Antibody Fv variants against a DUF4327 domain-containing protein from Gloeobacterales

A glutamate on a helix of the target, a DUF4327 domain-containing protein from Gloeobacterales, distinguished the site: in the starting complex, four antibody residues converged on it. Every structure here was computed, and each stated effect on binding came from a calculated score of the interface, not from a measurement.

Target sequence: MVQAVRFSMDSLRREVRYRLESGNVLRSQPVAVLSKFYAPEEWCSLVEQLELLDIRLHDRLGELLGREEWPND

Starting Fv: VH: EVQLVQSGAEVKKPGASVKVSCKASGYNIELRFMHWVRQAPGQGLEWIGGILLFVDQRKYRRKFQGRVTMTADTSTSTVYMELSSLRSEDTAVYYCTRMSLLNNLPRFDYWGQGTLVTVSS VL: DVQVTQSPSSLSASVGDRVTITCRSSQSVNSSNRRTSLSWYLHKPGKAPQLLIYGISNRASGVPDRFSGSGSGTDFTLTISSLQPEDFATYYCLQSSYWSNTFGQGTKVEIK

Predicted complex (target, then binder):
Amino acid sequence: MVQAVRFSMDSLRREVRYRLESGNVLRSQPVAVLSKFYAPEEWCSLVEQLELLDIRLHDRLGELLGREEWPND
Amino acid sequence: EVQLVQSGAEVKKPGASVKVSCKASGYNIELRFMHWVRQAPGQGLEWIGGILLFVDQRKYRRKFQGRVTMTADTSTSTVYMELSSLRSEDTAVYYCTRMSLLNNLPRFDYWGQGTLVTVSS
Amino acid sequence: DVQVTQSPSSLSASVGDRVTITCRSSQSVNSSNRRTSLSWYLHKPGKAPQLLIYGISNRASGVPDRFSGSGSGTDFTLTISSLQPEDFATYYCLQSSYWSNTFGQGTKVEIK
């Protein structure tokens, strides 16, 4: 199985929801805090995917959830 | 636009060291692997090693372990490869290249123009 | 250590020919989530190598559709469906992981 299909906007939102529900992160924190949950090489791969999706590391985690077509900015 | 611009050709004597630079533009060098590859005359491409600044880690092919050092200066967006104890068989064109990890499929997507290093007595 | 062997080492062909180059690796590619990949490069003297195919079969941006890649496990193929004048070059396969990279020895495609 190829893992390339893991990184979609839906996959990213599911990961963020999981971390919020588990208390590992807060809605007000930047996307960059997710780095602590990945091996360094995995984080770099995720960052490339975030760039493709026009998601910045300084965006707040809460902005990635809830509304379709968001994050804003 | 991503560009990798390398330093100019070098002529060295056996036993000396050479330090080749690779100035990157158009992306953050801290968050992407930079690798070095060489080609000696009449030979194929040979991977030397790589650096990932995000975690300050380096890995070199075993045959180069102990003779190669990769460093960087983030303020100038430049990666360096230094090869010591040069021998005639180190004569080659040296390339820096960026590794893309998108979709977990590693590949060398951008390359520097190459730097000829000639080792002769 | 991973060994990567290309076949043939060289070949002669004419414009318009179909060319097939094979690559065999001592270790399987994409058999598990180990972030390994098989890619193909074109290299002309005096120029930097150019990425053609990554992830076995994905064409890099700007690469003409006459180039295709296929294969699985340890056996991989680069196909040029109709050779053009600019395609006379040396071709390399590469087995990559994040920290380990092994090129095949190269296949020189020459004008007949």
């Amino acid at each position: 199985m190829v893992q390339a299909v893991r990184f979609s906007m839906d996959s990213l939102r599911r990961e963020v929801r999981y971390r919020l529900e588990s208390g590992n992160v807060l809605r007000s924190q930047p996307v960059a805090v997710l780095s602590k949950f990945y091996a360094p090489e995995e984080w770099c791969s995720l960052v490339e995917q975030l760039e493709l999706l026009d998601i910045r590391l300084h965006d707040r985690l809460g902005e990635l959830l809830g509304r379709e077509e968001w994050p804003n900015d | 636009e991503v560009q990798l611009v390398q330093s100019g050709a070098e002529v060295k004597k056996p036993g000396a060291s050479v330090k080749v630079s690779c100035k990157a533009s158009g992306y953050n060098i801290e968050l992407r692997f930079m690798h070095w590859v060489r080609q000696a005359p009449g030979q194929g491409l040979e991977w030397i090693g790589g650096i990932l600044l995000f975690v300050d880690q380096r890995k070199y092919r075993r045959k180069f372990q102990g003779r190669v050092t990769m460093t960087a200066d983030t303020s100038t967006s430049t990666v360096y490869m230094e090869l010591s104890s040069l021998r005639s068989e180190d004569t080659a064109v040296y390339y820096c290249t960026r590794m893309s990890l998108l979709n977990n499929l590693p590949r060398f997507d951008y390359w520097g123009q190459g730097t000829l290093v000639t080792v002769s007595s | 250590d991973v060994q990567v062997t290309q076949s043939p080492s060289s070949l002669s062909a004419s414009v318009g020919d179909r060319v097939t180059i094979t690559c065999r690796s001592s270790q399987s590619v994409n058999s598990s989530n180990r972030r390994t990949s098989l890619s193909w490069y074109l290299h002309k003297p005096g120029k930097a190598p150019q990425l053609l195919i990554y992830g076995i079969s994905n064409r890099a941006s700007g690469v003409p559709d006459r180039f295709s890649g296929s294969g699985s496990g340890t056996d991989f193929t680069l196909t040029i469906s109709s050779l053009q004048p600019e395609d006379f070059a040396t071709y390399y396969c590469l087995q990559s992981s994040y920290w380990s990279n092994t090129f095949g020895q190269g296949t020189k495609v020459e004008i007949k």

Residues were numbered sequentially along each chain. The glutamate, target Glu48, formed a salt bridge with heavy-chain Arg32 and hydrogen bonds with heavy-chain Ser100 and the backbones of Leu101 and Leu102, all three in CDR-H3. CDR-H2 lay against target Pro40, Trp43 and Cys44, while the light chain met target Glu41 and Glu42. Each step was built on and compared with the baseline, the best design up to that point.

Step 1 changed heavy-chain arginine 32 to asparagine and phenylalanine 54 to tyrosine, and was far inferior by the score. In the baseline, the CDR-H1 arginine bridged target Glu48 and Glu51, and the CDR-H2 phenylalanine rested on target Pro40 and Trp43. The variant could not be placed reliably, and neither the lost charge nor the added hydroxyl could be singled out.

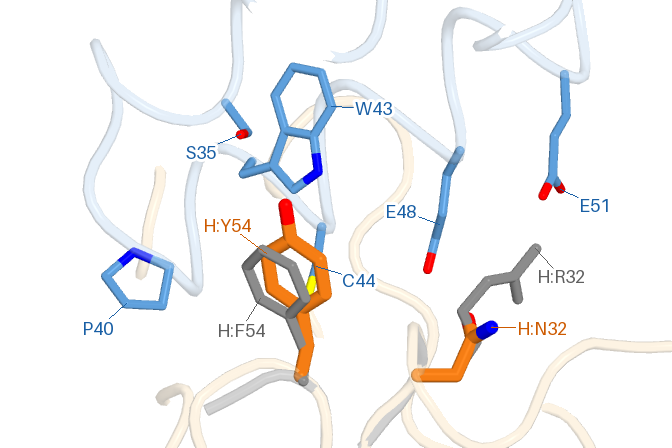
Heavy-chain arginine 32 to asparagine and phenylalanine 54 to tyrosine, overlaid on the baseline pose, with old side chains gray, new ones orange, and target residues including Pro40, Trp43, Glu48 and Glu51 blue. Each close-up shows one of several predicted models, with close polar atoms joined by dashes; the description keeps to bonds found in a majority of the models.

Step 2 paired heavy-chain asparagine 103 to glutamine with light-chain tryptophan 99 to arginine, and left predicted binding about the same. The glutamine gave up target Ala4 and only grazed Ser45, while the CDR-L3 arginine lacked the tryptophan's hydrogen bond to target Glu41. These contacts apparently mattered little in this setting. The starting design remained the baseline.

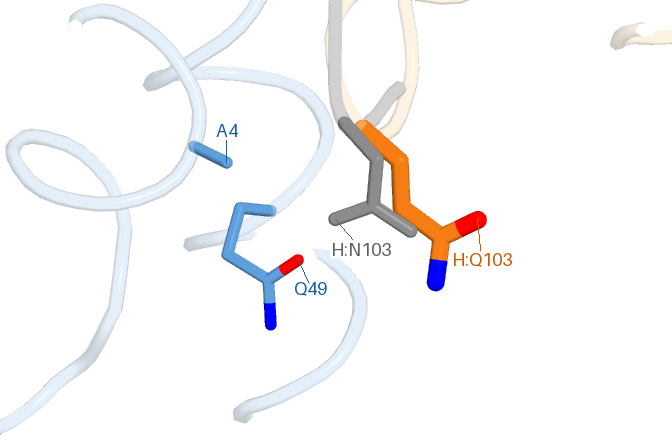
Heavy-chain asparagine 103 to glutamine, near target Ala4 and Gln49.

In step 3, heavy-chain serine 100 to histidine and asparagine 103 to histidine were together predicted to impair binding. The original residues had contacted target Glu48 and Ala4, respectively. A ring may have fitted poorly in place of the small serine, but the modelled arrangement was too uncertain to tell. Neither substitution was kept.

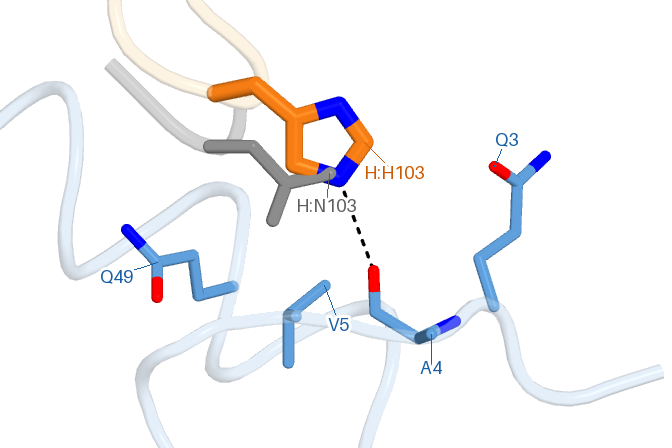
Heavy-chain asparagine 103 to histidine, with target Gln3, Ala4, Val5 and Gln49.

Step 4, heavy-chain valine 55 to phenylalanine with asparagine 104 to leucine, was predicted to stabilize the complex greatly, and became the baseline. In CDR-H2, the valine had reached only target Pro40, whereas the phenylalanine also covered Trp43. In CDR-H3, the asparagine had hydrogen-bonded to target Ser45; the leucine bonded to it through the backbone and packed against both it and target Phe7. Elsewhere, heavy-chain Leu31 gained target Val47 and Leu57, and heavy-chain Phe33 moved from target Glu41 to Cys44. Broader nonpolar packing probably outweighed the losses, which included the bond from light-chain Trp99 to target Glu41, although the two substitutions' shares were unresolved.

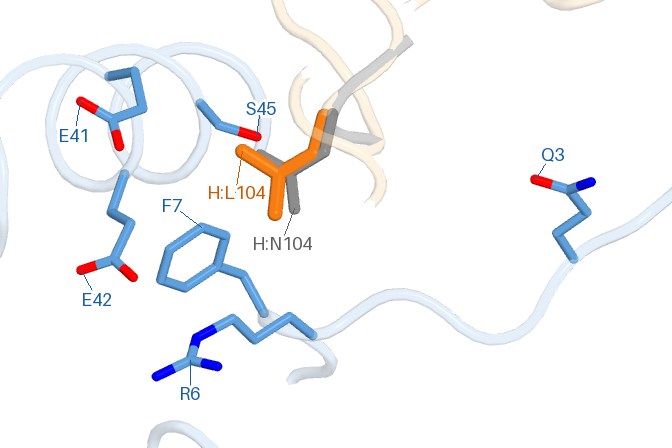
Heavy-chain asparagine 104 to leucine, among target Phe7, Glu41, Glu42 and Ser45.

Step 5 combined heavy-chain phenylalanine 54 to leucine with light-chain asparagine 58 to valine; it was inferior by the score and was dropped. The phenylalanine had lain against target Ser35 and Trp43, but leucine scarcely reached Trp43. Light-chain Tyr98 also lost a hydrogen bond to target Glu41. Since the CDR-L2 position had no consistent target contact in either form, the missing ring was the likelier cause.

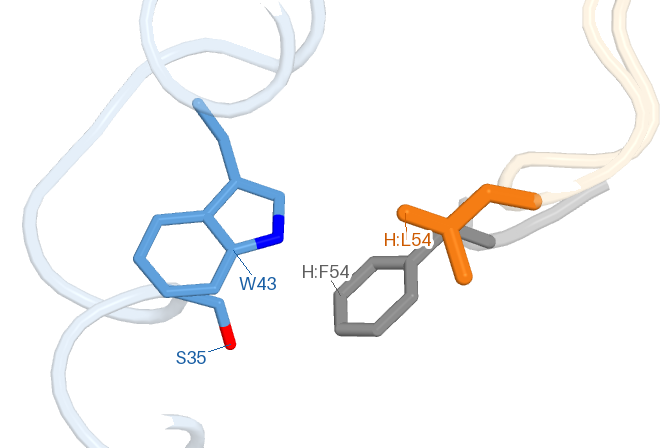
Heavy-chain phenylalanine 54 to leucine, beside target Ser35 and Trp43.

Heavy-chain phenylalanine 54 to glutamate and methionine 99 to histidine, in step 6, were predicted to impair binding severely and were not retained. The glutamate replaced the ring's packing with a hydrogen bond to target Trp43, and light-chain Tyr98 again lost its bond. Heavy-chain residue 99 only brushed target Glu48 before and after. Trading an aromatic face for a negative charge near an acidic helix was plausibly costly, though the histidine may have contributed.

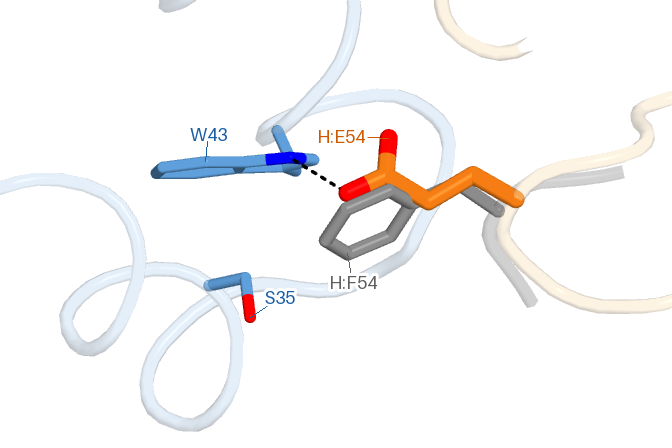
Heavy-chain phenylalanine 54 to glutamate, beside target Ser35 and Trp43.

Step 7 changed only heavy-chain phenylalanine 33 to proline, which was superior by the score and was carried forward. Both residues contacted target Cys44 from CDR-H1, and the gains lay in CDR-H3. Heavy-chain Leu101 reached target Cys44, the heavy-chain Asn103 backbone bonded to target Ser45, and heavy-chain Leu104 met target Glu42. The compact, rigid proline may have let that loop settle closer. Light-chain Tyr98 lost its hydrogen bond here too, suggesting that the bond was dispensable.

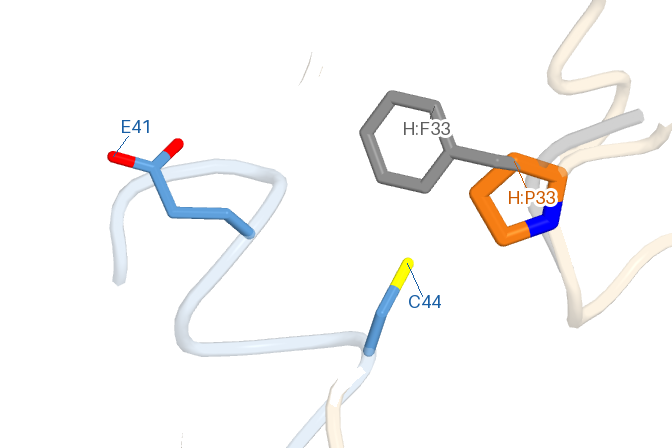
Heavy-chain phenylalanine 33 to proline, with target Glu41 and Cys44.

In step 8, heavy-chain leucine 104 to aspartate was predicted to destabilize the complex, so leucine stayed. It had packed against target Val5, Glu41, Glu42 and Ser45, whereas aspartate offered only a hydrogen bond to Ser45. The neighbouring heavy-chain Asn103 also lost its backbone bond. Reduced packing and a carboxylate close to two target glutamates were both likely penalties.

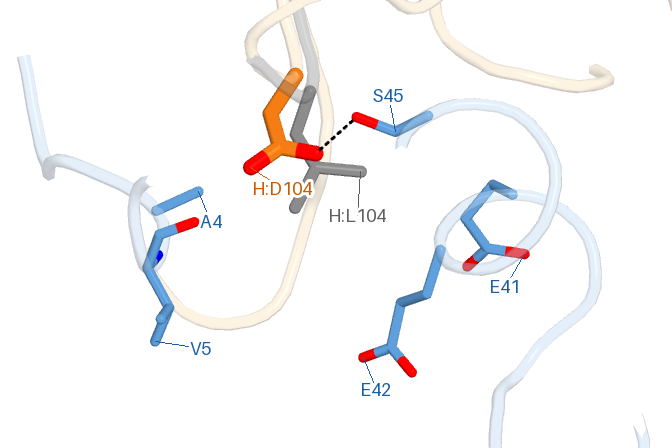
Heavy-chain leucine 104 to aspartate, among target Val5, Glu41, Glu42 and Ser45.

Step 9 introduced heavy-chain leucine 101 to aspartate and light-chain arginine 35 to lysine. The variant was far inferior by the score and was set aside. The leucine had covered target Glu41, Cys44 and Ser45, and the CDR-L1 arginine had formed a salt bridge with target Glu42. No dependable pose emerged, but because lysine preserved the positive charge, the aspartate facing an acidic surface seemed the more disruptive change.

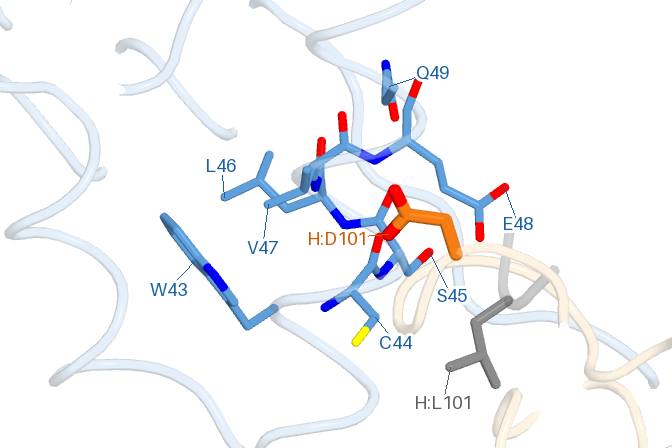
Heavy-chain leucine 101 to aspartate, overlaid on the baseline pose near target Cys44, Ser45 and Glu48.

Step 10, heavy-chain arginine 32 to glycine with phenylalanine 55 to leucine, was predicted to impair binding and was not adopted. Glycine lost the salt bridges to target Glu48 and Glu51, and leucine held target Pro40 but not Trp43. The pose shifted, letting heavy-chain Arg98 pair with target Glu48 but also bringing the like-charged heavy-chain Asp109 near it. Heavy-chain Pro33 and Leu104 lost contacts as well, so the cost may have been spread across the interface.

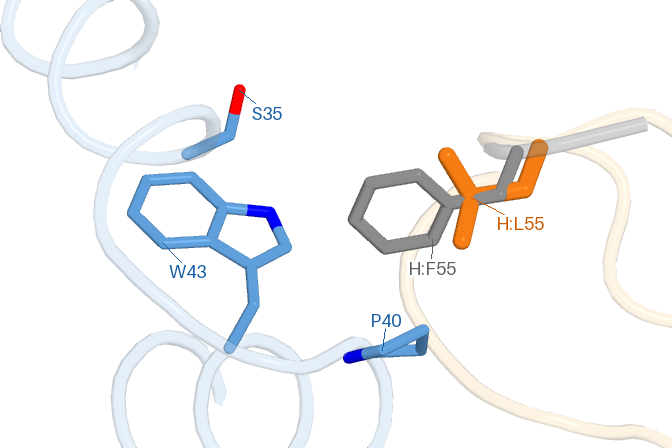
Heavy-chain phenylalanine 55 to leucine, with target Ser35, Pro40 and Trp43.

Heavy-chain asparagine 103 to tryptophan and light-chain tyrosine 98 to asparagine, in step 11, were predicted to improve binding, and both entered the baseline. The tryptophan preserved the backbone bond to target Ser45 and added packing against Arg6, Gln49 and Leu52. In CDR-L3, the tyrosine had rested on target Pro40 and Glu41, while asparagine only skimmed Glu41. This pattern pointed to the broad indole ring, well suited to lying across long side chains, without isolating its effect.

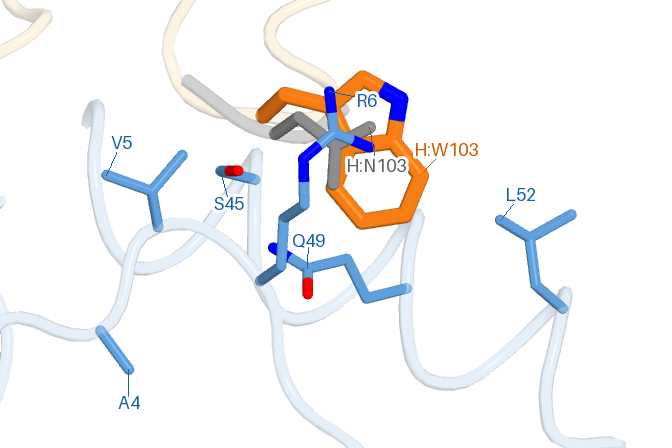
Heavy-chain asparagine 103 to tryptophan, among target Arg6, Ser45, Gln49 and Leu52.

Step 12 changed heavy-chain tryptophan 103 to isoleucine and was inferior by the score, leaving the baseline intact. Isoleucine kept the backbone bond but touched target Val5 in place of Arg6, Gln49 and Leu52. Hydrophobicity alone thus seemed insufficient without the reach of a ring.

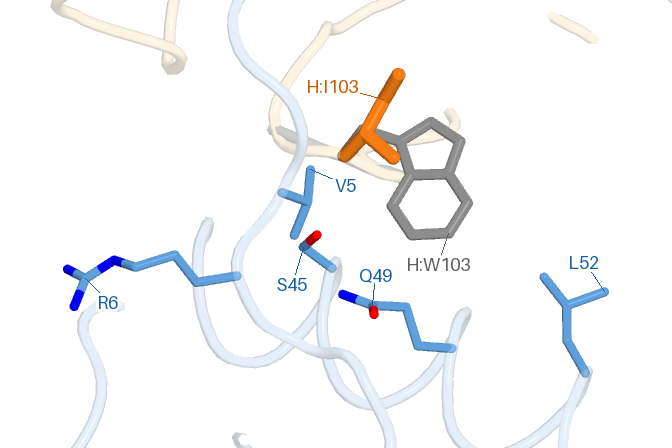
Heavy-chain tryptophan 103 to isoleucine, with target Val5, Arg6, Gln49 and Leu52.

In step 13, heavy-chain leucine 101 to arginine was predicted to destabilize the complex greatly and was discarded. Leucine had fitted against the helix while its backbone bonded to target Ser45 and Glu48; the arginine variant could not be positioned with confidence. Together with step 9, this suggested a snug site that accepted neither charge, despite the surrounding target glutamates.

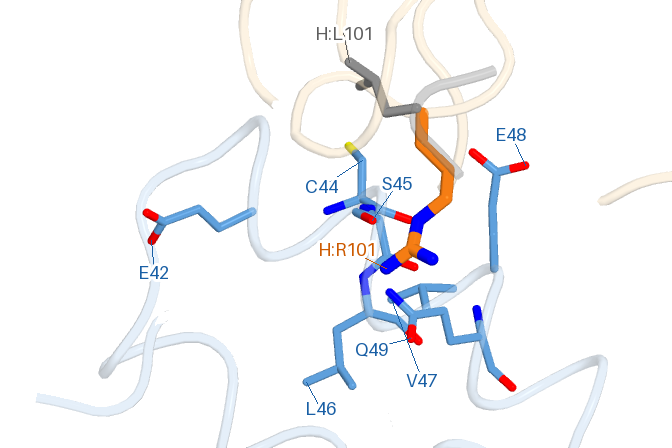
Heavy-chain leucine 101 to arginine, overlaid on the baseline pose near target Glu42, Cys44, Ser45 and Glu48.

Step 14 joined heavy-chain arginine 32 to threonine with tryptophan 103 to tyrosine, and was about level by the score, so the baseline stood. Tyrosine retained target Arg6, Gln49 and the Ser45 bond, though not Leu52. Threonine hardly touched target Glu48 and made neither of the arginine's salt bridges, but heavy-chain Arg98 paired with that glutamate, possibly compensating. Neither original residue appeared indispensable in this combination.

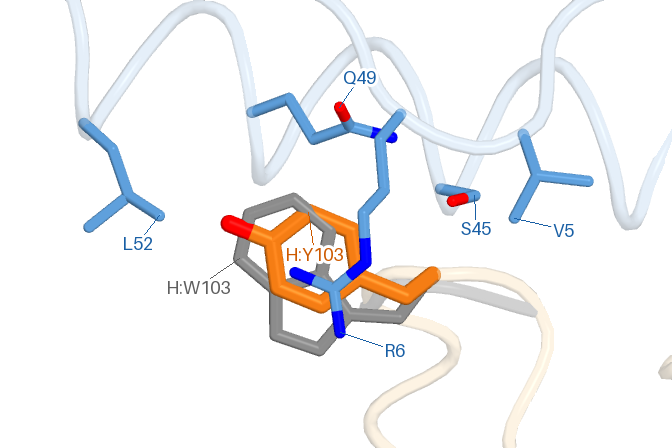
Heavy-chain tryptophan 103 to tyrosine, among target Arg6, Ser45, Gln49 and Leu52.

Heavy-chain phenylalanine 55 to methionine, alone in step 15, was predicted to impair binding and was not kept. Like valine and leucine before it, methionine contacted target Pro40 but missed Trp43. This supported a specific benefit from an aromatic ring spanning both.

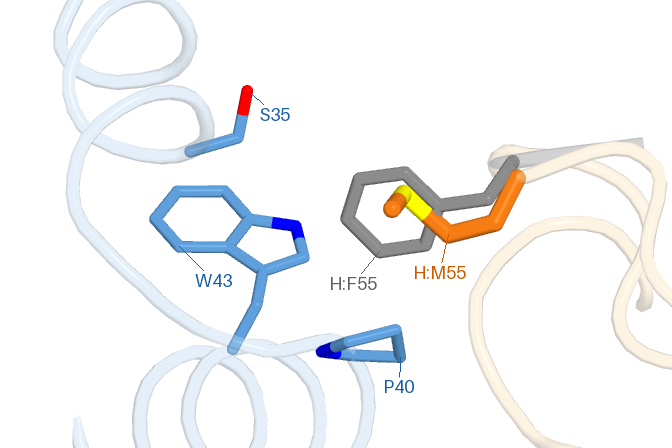
Heavy-chain phenylalanine 55 to methionine, with target Ser35, Pro40 and Trp43.

Step 16 changed heavy-chain tryptophan 103 to asparagine and light-chain arginine 34 to glycine. The pair was inferior by the score, and the baseline held. Asparagine kept only the backbone bond to target Ser45, while glycine removed a marginal CDR-L1 contact with target Val5. Loss of the ring's packing was the more probable explanation, in line with step 12.

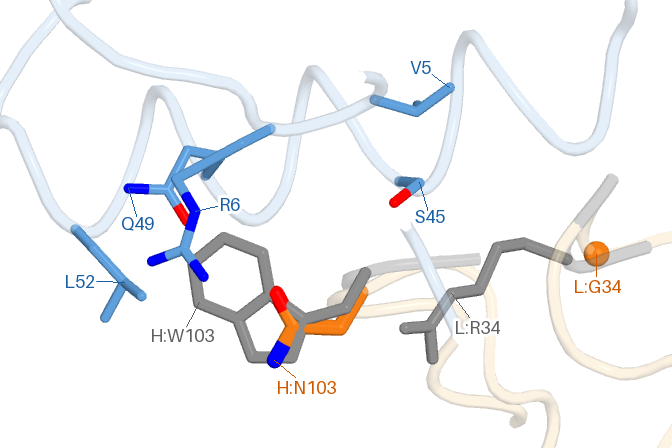
Heavy-chain tryptophan 103 to asparagine and light-chain arginine 34 to glycine, with target Val5, Arg6, Ser45, Gln49 and Leu52.

In step 17, heavy-chain leucine 102 to serine was predicted to destabilize the complex and was rejected. Serine maintained the contacts with target Glu48 but fell short of Gln49 and Leu52, and heavy-chain Trp103 lost those same two partners. The leucine may therefore have both covered this patch and supported the adjacent ring.

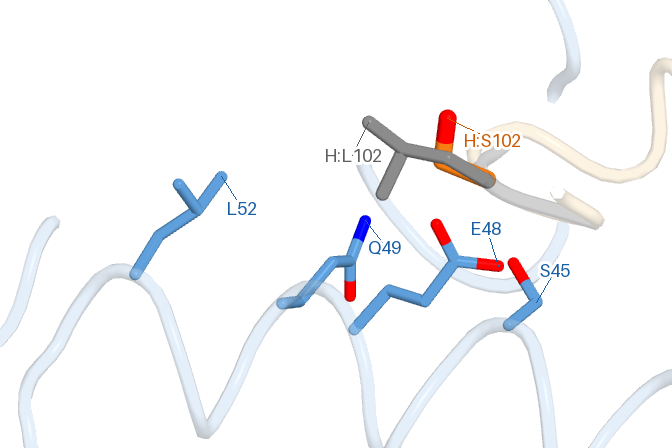
Heavy-chain leucine 102 to serine, beside target Ser45, Glu48, Gln49 and Leu52.

The best design overall came from step 11. It carried heavy-chain Pro33, Phe55, Trp103 and Leu104 with light-chain Asn98, was far superior to the start by the score, and had a confidently predicted interface.

Final Fv: VH: EVQLVQSGAEVKKPGASVKVSCKASGYNIELRPMHWVRQAPGQGLEWIGGILLFFDQRKYRRKFQGRVTMTADTSTSTVYMELSSLRSEDTAVYYCTRMSLLWLLPRFDYWGQGTLVTVSS VL: DVQVTQSPSSLSASVGDRVTITCRSSQSVNSSNRRTSLSWYLHKPGKAPQLLIYGISNRASGVPDRFSGSGSGTDFTLTISSLQPEDFATYYCLQSSNWSNTFGQGTKVEIK

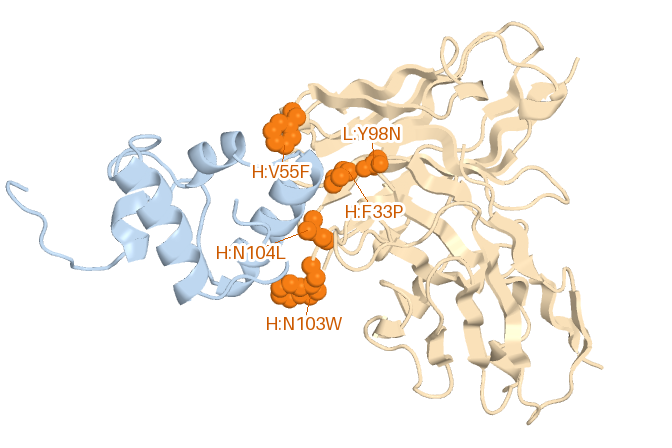
The whole final complex, with the target pale blue, the Fv pale orange and side chains that differ from the start as orange spheres.

Overall, the predictions favored covering this acidic helix with nonpolar heavy-chain side chains while the CDR-H3 backbone hydrogen-bonded to target Ser45 and Glu48. The preferred CDR-H3 had leucines at 101, 102 and 104 and a large aromatic at 103 against target Arg6 and Gln49, with tyrosine matching tryptophan in one paired variant. In CDR-H2, phenylalanines beside target Trp43 were favored at 55 and, on paired evidence only, at 54. In CDR-H1, proline was preferred to phenylalanine at 33, next to target Cys44. Heavy-chain Arg32 and light-chain Arg35 supplied salt bridges, although neither was tested alone and the former was replaceable in one combination. The predictions argued against giving up the aromatic rings, shortening heavy-chain Leu102 to a small polar residue, or placing an acid at heavy-chain 104 or either charge at heavy-chain 101.